Side-chain changes in a minibinder designed against ribosomal RNA large subunit methyltransferase H

The target was bacterial ribosomal RNA large subunit methyltransferase H.

Target sequence: MAFGYRLLWIGRRARDPLLESAGDYATRLARYAPLERAMIRDSDKAGEGHALLEKLRAGDHIVCLDERGKTPTTVELSHCITGWMKNQRAVVFVIGGADGLHDDVKARARETISLSRFTLPHRLAQVVLLEQLYRAHTLLKGEKYHRA

Starting binder sequence: SDSEEEEFEKLKKELYEMINYMMDRFNKGEMTDEQIKVLLDLILLYKDAEDGDVSVEDLKDMFMEYMNEFSELQ

Modelled complex:
């Protein structure tokens, strides 16, 4: 098994201007680790949960994004990344829709994190996640972070 | 210095309050896509401030620039 990222999110539209911002950070993050991203169309919570579960693979290290999770600093996130890399598993981030994640998906999670002290709208959560992962990787490598 | 630290924390608080205000507007469907990009910039600026990656002068200047941009989009 090899370390890499997968990002699964529930989305309402295939074309979202925020996806351009997400794409920029995804390109930067991909220099540090393999990255796959997939949108699942929004529906009801049960349908979203079923579709998410179908995308999960055995051995995935599943991380749910939820406002009730721990809110790591950049340094703490870099430590999480080091641990994930040591485990040599795909790390799969799951971002629910407006109604949140189905309990069956949460039951599969190895951990739950929150991206900020703010209750982030789900459309913004992807961009912030990718930026935070990129920032944490630059810290690990001792490289300059370039936000803008 | 204590004065610089106090100013920094005051700016962080103002930024935090503005972000919450704008996210409430976003959740109500009251923001354009361009305004939402300004909201994203403010959130990332707040993260820079939390990490200590921005000076008090740069935090102030960038916050003011984003707020001017936001007001022009209304």
């Amino acid at each position: 098994m090899a370390f890499g990222y997968r990002l699964l999110w529930i989305g309402r539209r295939a074309r979202d201007p925020l996806l351009e911002s997400a794409g920029d950070y995804a390109t930067r993050l991909a220099r540090y680790a393999p990255l796959e991203r997939a949108m699942i169309r929004d529906s009801d919570k049960a349908g979203e949960g079923h579709a998410l579960l179908e995308k999960l693979r055995a051995g995935d290290h599943i991380v749910c994004l939820d406002e009730r999770g721990k809110t790591p600093t950049t340094v703490e996130l870099s430590h999480c990344i080091t641990g994930w890399m040591k485990n040599q598993r795909a790390v799969v981030f799951v971002i629910g829709g407006a109604d949140g994640l189905h309990d069956d998906v949460k039951a599969r999670a190895r951990e739950t994190i929150s991206l900020s002290r703010f209750t982030l709208p789900h459309r913004l959560a992807q961009v912030v996640l990718l930026e935070q992962l990129y920032r944490a990787h630059t810290l690990l490598k001792g490289e300059k972070y370039h936000r803008a | 210095s204590d004065s610089e630290e106090e100013e920094f924390e005051k700016l962080k608080k103002e930024l935090y309050e503005m972000i919450n205000y704008m996210m409430d507007r976003f959740n109500k469907g009251e923001m354009t896509d361009e305004q939402i990009k300004v909201l994203l910039d403010l959130i990332l600026l707040y993260k820079d401030a939390e990490d200590g990656d921005v000076s008090v002068e740069d935090l102030k200047d960038m916050f003011m620039e984003y707020m001017n941009e936001f007001s022009e989009l209304q």

All structures and shifts in binding described here were computed, and none was checked by experiment.

1. The predicted effect of Leu40Tyr and Asp48Asn on binding, judged against the starting design, was a reduction. Both positions lay in the binder's second helix. Tyr40 touched target Val127 as leucine had, while the uncharged Asn48 rested against target Arg135 without the aspartate's salt bridges to Arg135 and Arg147. Binder Asp51 also lost its hydrogen bond to target Thr74. Neither change was isolated as the cause, and the starting design remained the incumbent.

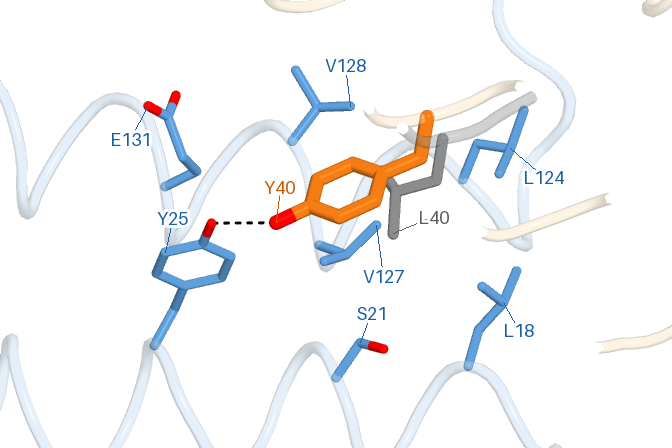
Leu40Tyr near target Leu18, Leu124 and Val127, with the old side chain in gray, the new one in orange and target residues in blue. Dashes in these pictures mark polar contacts in a single prediction; the text goes by what most predictions agree on, which may be fewer bonds.

2. On assessment, Ile36Gln with Tyr46Phe, both in the second helix, seemed to help predicted binding. Gln36 traded a nonpolar contact with target Leu18 for a hydrogen bond to Arg123, and Phe46 lay against target Arg117 as well as Phe118. Binder Leu40 now reached Leu18, Ile43 met target Leu124, and Asp33 formed a salt bridge with target Arg15. The helix may have become better seated, although the credit could not be divided. Both changes entered the incumbent.

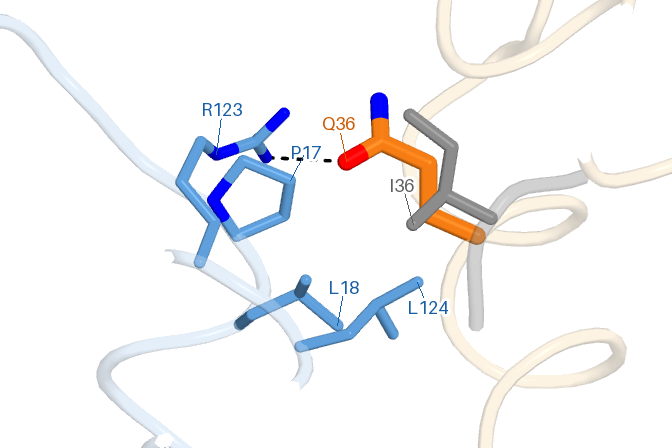
Ile36Gln beside target Pro17, Leu18, Arg123 and Leu124.

3. Ile19Met in the first helix and Leu44Tyr in the second were examined next, and predicted binding worsened greatly. Met19 still touched target Phe118, and Tyr44 kept the leucine's partners, target Val128 and Glu131. The losses lay elsewhere: binder Asn20 left Phe118, Gln36 lost its bond to target Arg123, and Leu40 parted from target Leu124. The bulky ring may have displaced the helix, but the methionine could also have contributed. The incumbent was retained.

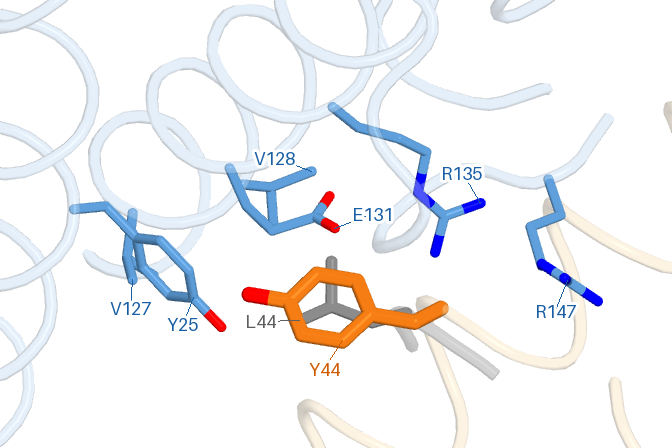
Leu44Tyr among target Tyr25, Val128 and Glu131.

4. The computed effect of Asp48Met, judged against the incumbent, was an improvement in binding. This second-helix position gave up its salt bridges to target Arg135 and Arg147 and instead lay along Arg135. Binder Lys47 gained a hydrogen bond to target Gln132, and Asp53 gained one to target Thr74. Arginine has a long hydrocarbon stem, which probably suited the flexible, nonpolar methionine better than it would a short, polar side chain such as the earlier asparagine. Met48 was carried forward.

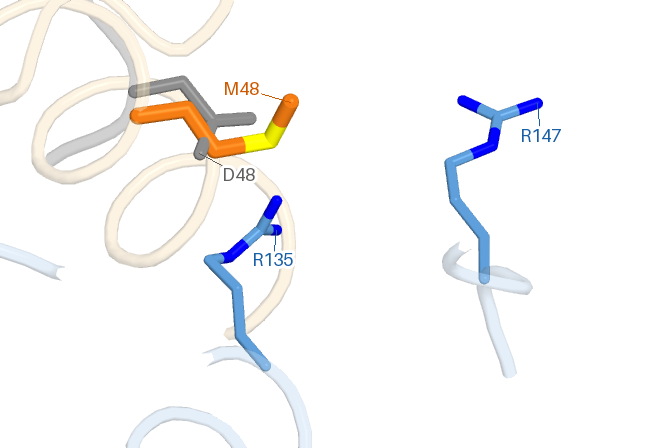
Asp48Met beside target Arg135 and Arg147.

5. Ile19Leu and Phe26Met, both in the first helix, appeared to hurt predicted binding severely. Leu19 remained against target Phe118. The Phe26 ring had spanned target Leu18, Pro121, Arg123 and Leu124, whereas methionine reached only Pro121 and Leu124, and binder Leu40 also lost Leu124. A narrow chain plausibly covered this patch less well than a broad ring, though Leu19 was not excluded as a cause. Neither change was kept.

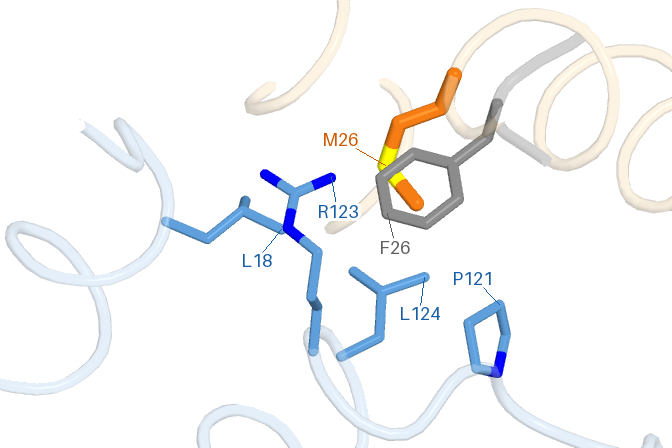
Phe26Met with target Leu18, Pro121, Arg123 and Leu124.

6. The next candidate carried Glu5Gln, and predicted binding held. Neither side chain at this early first-helix position made lasting contact with the target, so removing the charge presumably mattered little. The incumbent was unchanged.

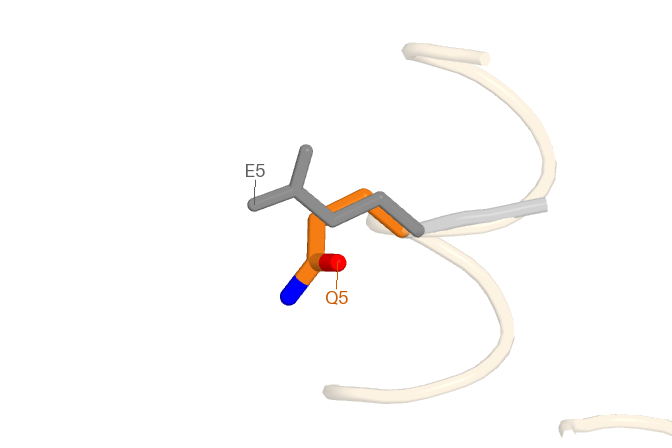
Glu5Gln, with no target residue near enough to draw.

7. The modelled effect of Tyr16Phe and Arg25Lys on binding was neutral. Within the first helix, Phe16 preserved the tyrosine's contact with target Phe118 and added Arg117, while position 25 stayed clear of the target with either basic residue. Binder Met23 also reached target Leu124. These additions brought no evident benefit, and the pair was not adopted.

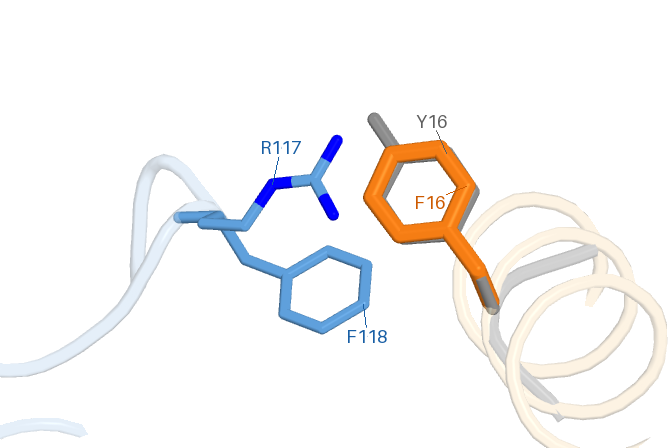
Tyr16Phe next to target Arg117 and Phe118.

8. Lys37Leu, in the second helix, seemed to leave predicted binding about where it was. Leucine kept the lysine's contact with target Pro17 but could not form its salt bridge to Glu20, and binder Met23 again met target Leu124. The salt bridge therefore appeared dispensable, at least while the proline remained covered. Lys37 stayed in the incumbent.

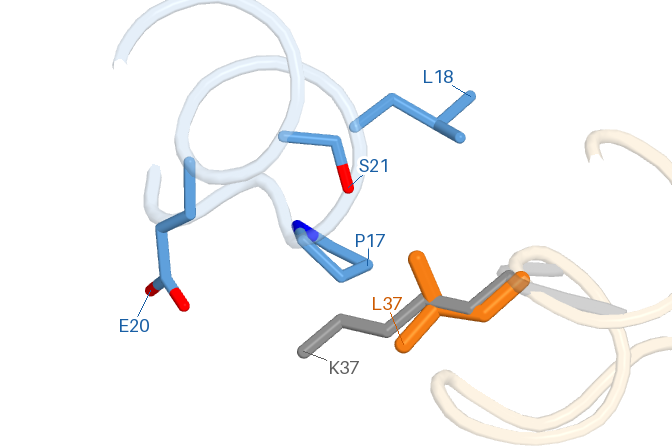
Lys37Leu near target Pro17, Leu18, Glu20 and Ser21.

9. Glu57Lys was then considered, and computed binding held steady. This third-helix position had no persistent target partner before or after, which probably explained why even a reversal of charge was tolerated. The change was set aside.

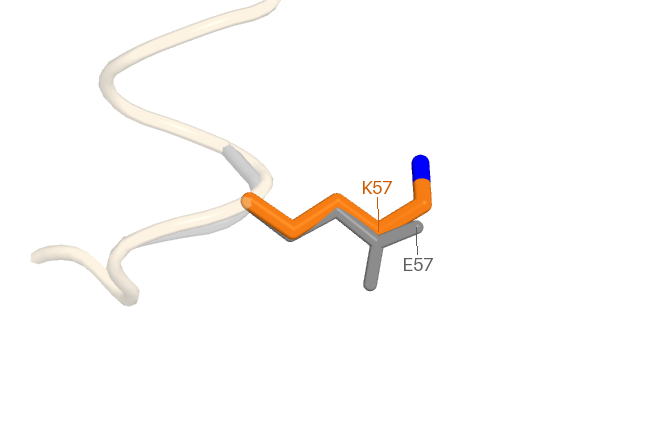
Glu57Lys, with no target residue within drawing range.

10. The predicted effect of Tyr16Phe alone, relative to the incumbent, was neutral. As in the seventh candidate, the ring touched target Arg117 in addition to Phe118, and binder Met23 reached target Leu124. The tyrosine hydroxyl thus seemed unnecessary, with either aromatic ring serving beside Phe118. Tyr16 was retained.

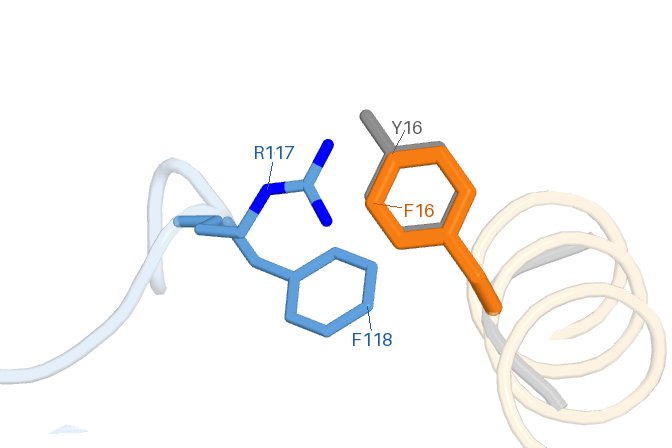
Tyr16Phe as a single change, with target Arg117 and Phe118.

11. Asp33Leu together with Ile43Met, both in the second helix, appeared to weaken predicted binding greatly. Leu33 stayed against target Pro17 but forfeited the salt bridge to Arg15, and binder Lys37 lost its own to target Glu20. Met43 added target Phe118 to the isoleucine's partners, Leu120 and Leu124. The lost charge pairing or a poorer fit of the longer methionine could have been responsible. The incumbent stood.

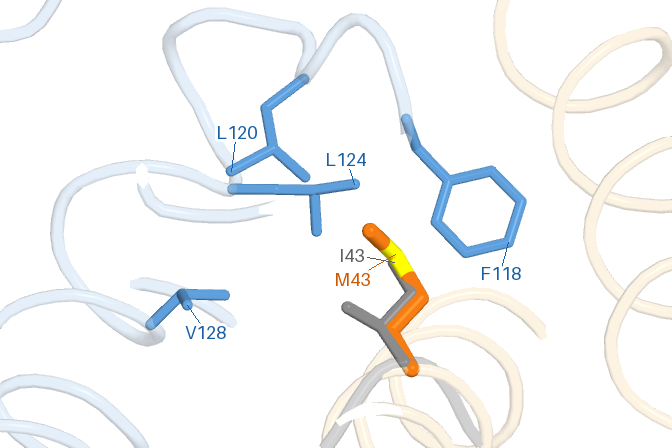
Ile43Met among target Phe118, Leu120, Leu124 and Val128.

12. The following candidate introduced Ser71Ile, and modelled binding was maintained. Neither serine nor isoleucine engaged the target steadily from this site late in the third helix, so the added nonpolar surface apparently had nothing to cover. The change was not carried forward.

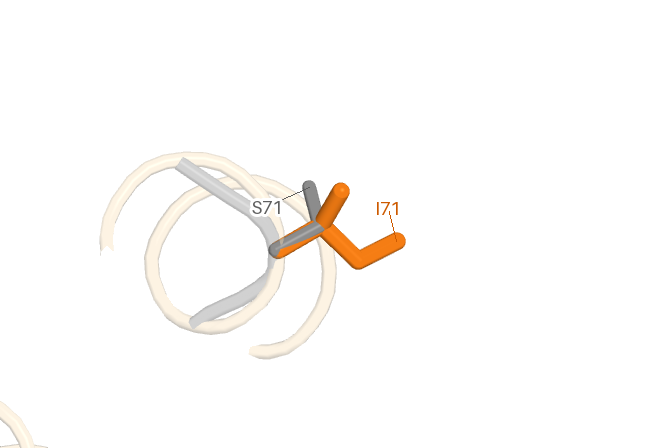
Ser71Ile, with no target residue close enough to appear.

13. The expected effect of Lys37Asn and Lys47Asn on binding was a reduction. In the second helix, Asn37 only grazed target Pro17, Leu18 and Ser21, and the salt bridge to Glu20 was gone. Lys47 had hydrogen-bonded to target Gln132 and the backbone of Pro72, whereas Asn47 bonded to the Leu115 backbone instead. Since leucine had been tolerated at position 37 without the salt bridge, reduced packing there or shorter reach at position 47 was the likelier explanation. Both lysines were kept.

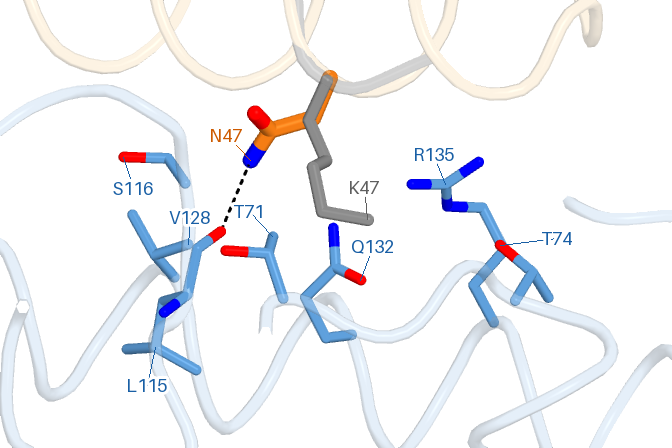
Lys47Asn near target Thr71, Thr74, Leu115 and Gln132.

14. Asp61Ser seemed neutral for predicted binding. Both residues lacked a stable target contact from this part of the third helix, suggesting that the negative charge did little for the interface. The incumbent remained in place.

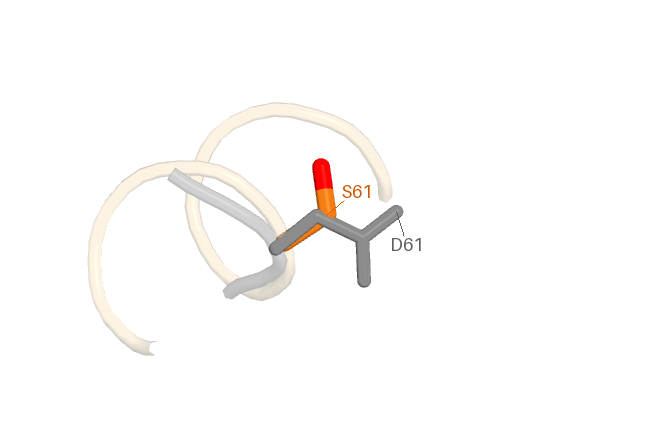
Asp61Ser, with no target residue near enough to be shown.

15. Leu44Ile and Asp58Ser were evaluated together, and predicted binding held. Ile44 kept target Tyr25 and Glu131 but not Val128, while position 58, in the third helix, remained uninvolved. Binder Asp53 gained a salt bridge to target Arg135, and Met23 touched target Leu124. An aliphatic residue of the same size apparently sufficed at position 44, but without a gain the pair was not adopted.

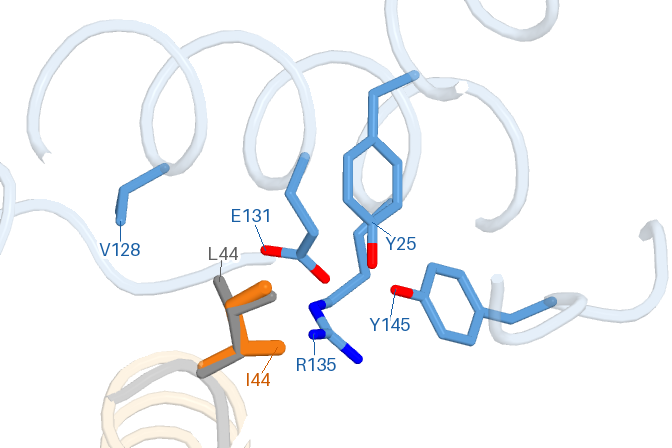
Leu44Ile with target Tyr25, Val128 and Glu131.

16. The computed effect of Leu44Lys, judged against the incumbent, was a large reduction in binding. Lysine hydrogen-bonded to target Tyr25 and still touched Glu131, but it left Val128 and formed no salt bridge with the glutamate. Binder Leu40 and Ile43 both lost target Leu124, and Lys47 lost its bond to target Gln132. As isoleucine had also left Val128 without penalty, the likelier cost was a charge disturbing the surrounding nonpolar packing. Leu44 was retained.

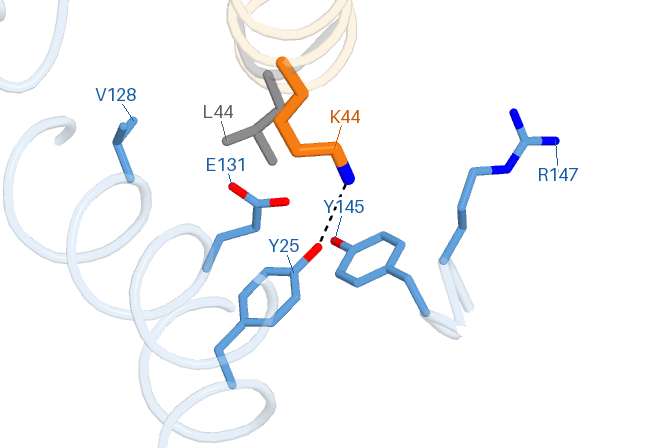
Leu44Lys near target Tyr25, Val128, Glu131 and Tyr145.

17. Tyr16Phe combined with Ile19Val appeared to make little difference to predicted binding. Phe16 again met target Arg117 and Phe118, and the smaller Val19 still reached Phe118. Valine shares isoleucine's branching near the backbone, which might have mattered, but methionine and leucine had been tried at position 19 only alongside other potentially disruptive changes. The incumbent was unchanged.

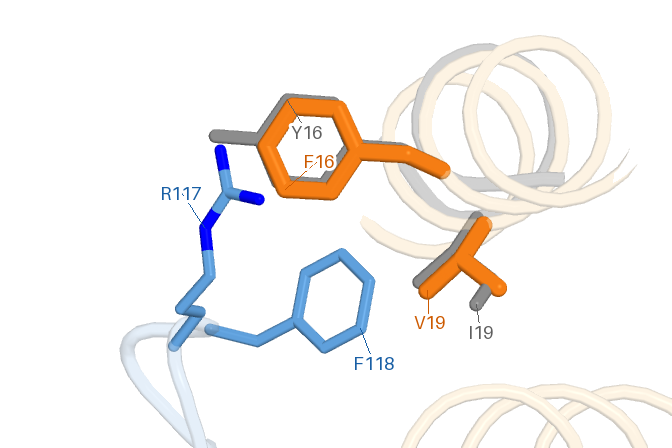
Tyr16Phe and Ile19Val beside target Arg117 and Phe118.

18. Leu44Val and Lys47Arg were examined as a pair, and modelled binding worsened. Val44 kept only target Glu131, losing Tyr25 and Val128. Arg47 preserved the bond to target Gln132 but exchanged the Pro72 backbone for that of Leu115. Binder Leu40, Ile43 and Met48 lost target Leu124, Leu120 and Arg135, respectively, and new salt bridges from binder Asp51 and Asp53 to Arg135 did not compensate. Valine may have been too small, or arginine too bulky. Neither was kept.

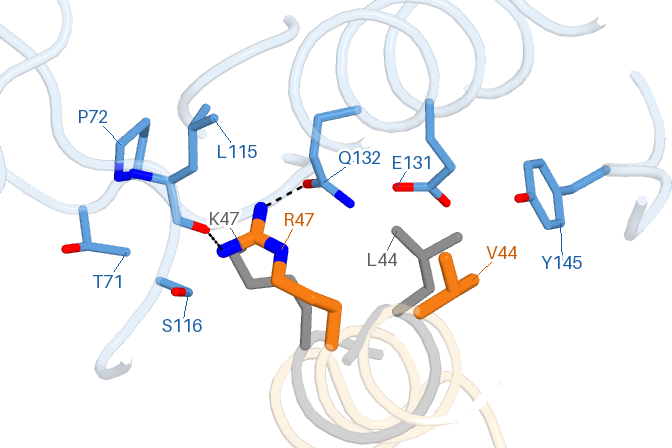
Leu44Val and Lys47Arg near target Pro72, Leu115, Glu131 and Gln132.

19. The predicted effect of Asp33Tyr and Asp53Tyr on binding was a reduction. Tyr33 touched target Pro17 but, like Leu33 earlier, could not form the salt bridge to Arg15. In the loop after the second helix, Tyr53 leaned against target Thr74 in place of a hydrogen bond, and binder Lys47 lost its bond to target Gln132. The rings seemed poor substitutes for these polar interactions, although their separate effects were unresolved. The incumbent was retained.

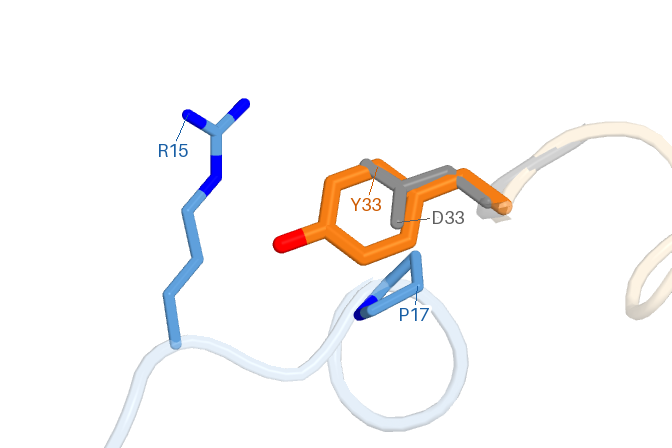
Asp33Tyr beside target Arg15 and Pro17.

The best design overall was the fourth candidate, carrying Ile36Gln, Tyr46Phe and Asp48Met. It was predicted to bind far better than the starting design, and its interface was modelled with confidence.

Final binder sequence: SDSEEEEFEKLKKELYEMINYMMDRFNKGEMTDEQQKVLLDLILLFKMAEDGDVSVEDLKDMFMEYMNEFSELQ

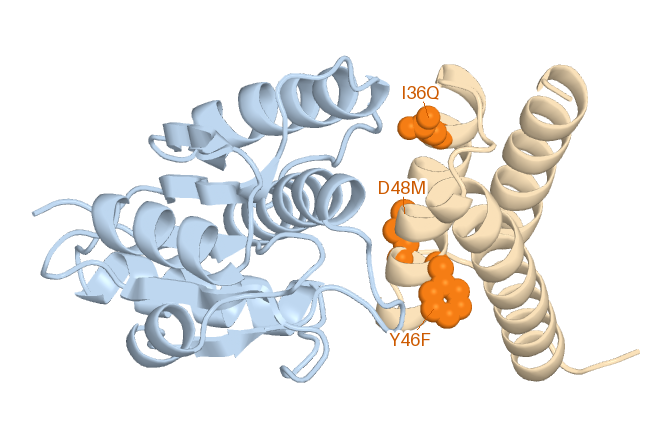
The final complex, with the target in pale blue, the binder in pale orange and side chains differing from the start as orange spheres.

The predictions favored a largely nonpolar interface built from the first two helices. Binder Tyr16, Ile19, Met23 and Phe46 surrounded target Phe118, with either tyrosine or phenylalanine acceptable at position 16 and valine tolerated at 19. The ring of binder Phe26 and the aliphatic Leu40 and Ile43 covered the patch around target Leu124. Position 44 suited leucine or isoleucine, and position 48 did better with methionine against target Arg135 than with a salt-bridging aspartate.

Around this core, the favored design placed binder Asp33 against target Arg15, Gln36 against Arg123, Lys47 against Gln132 and the Pro72 backbone, Glu50 against Arg117, and Asp51 and Asp53 against Thr74. Binder position 37 accepted lysine or leucine over target Pro17.

The clearest change to avoid was lysine at binder position 44. On the weaker evidence of paired changes, the predictions also disfavored tyrosine or valine there, methionine at 26 or 43, loss of the aspartate at 33, and replacement of Lys47. Changes away from the interface, at positions 5, 25, 57, 58, 61 and 71, offered no predicted benefit.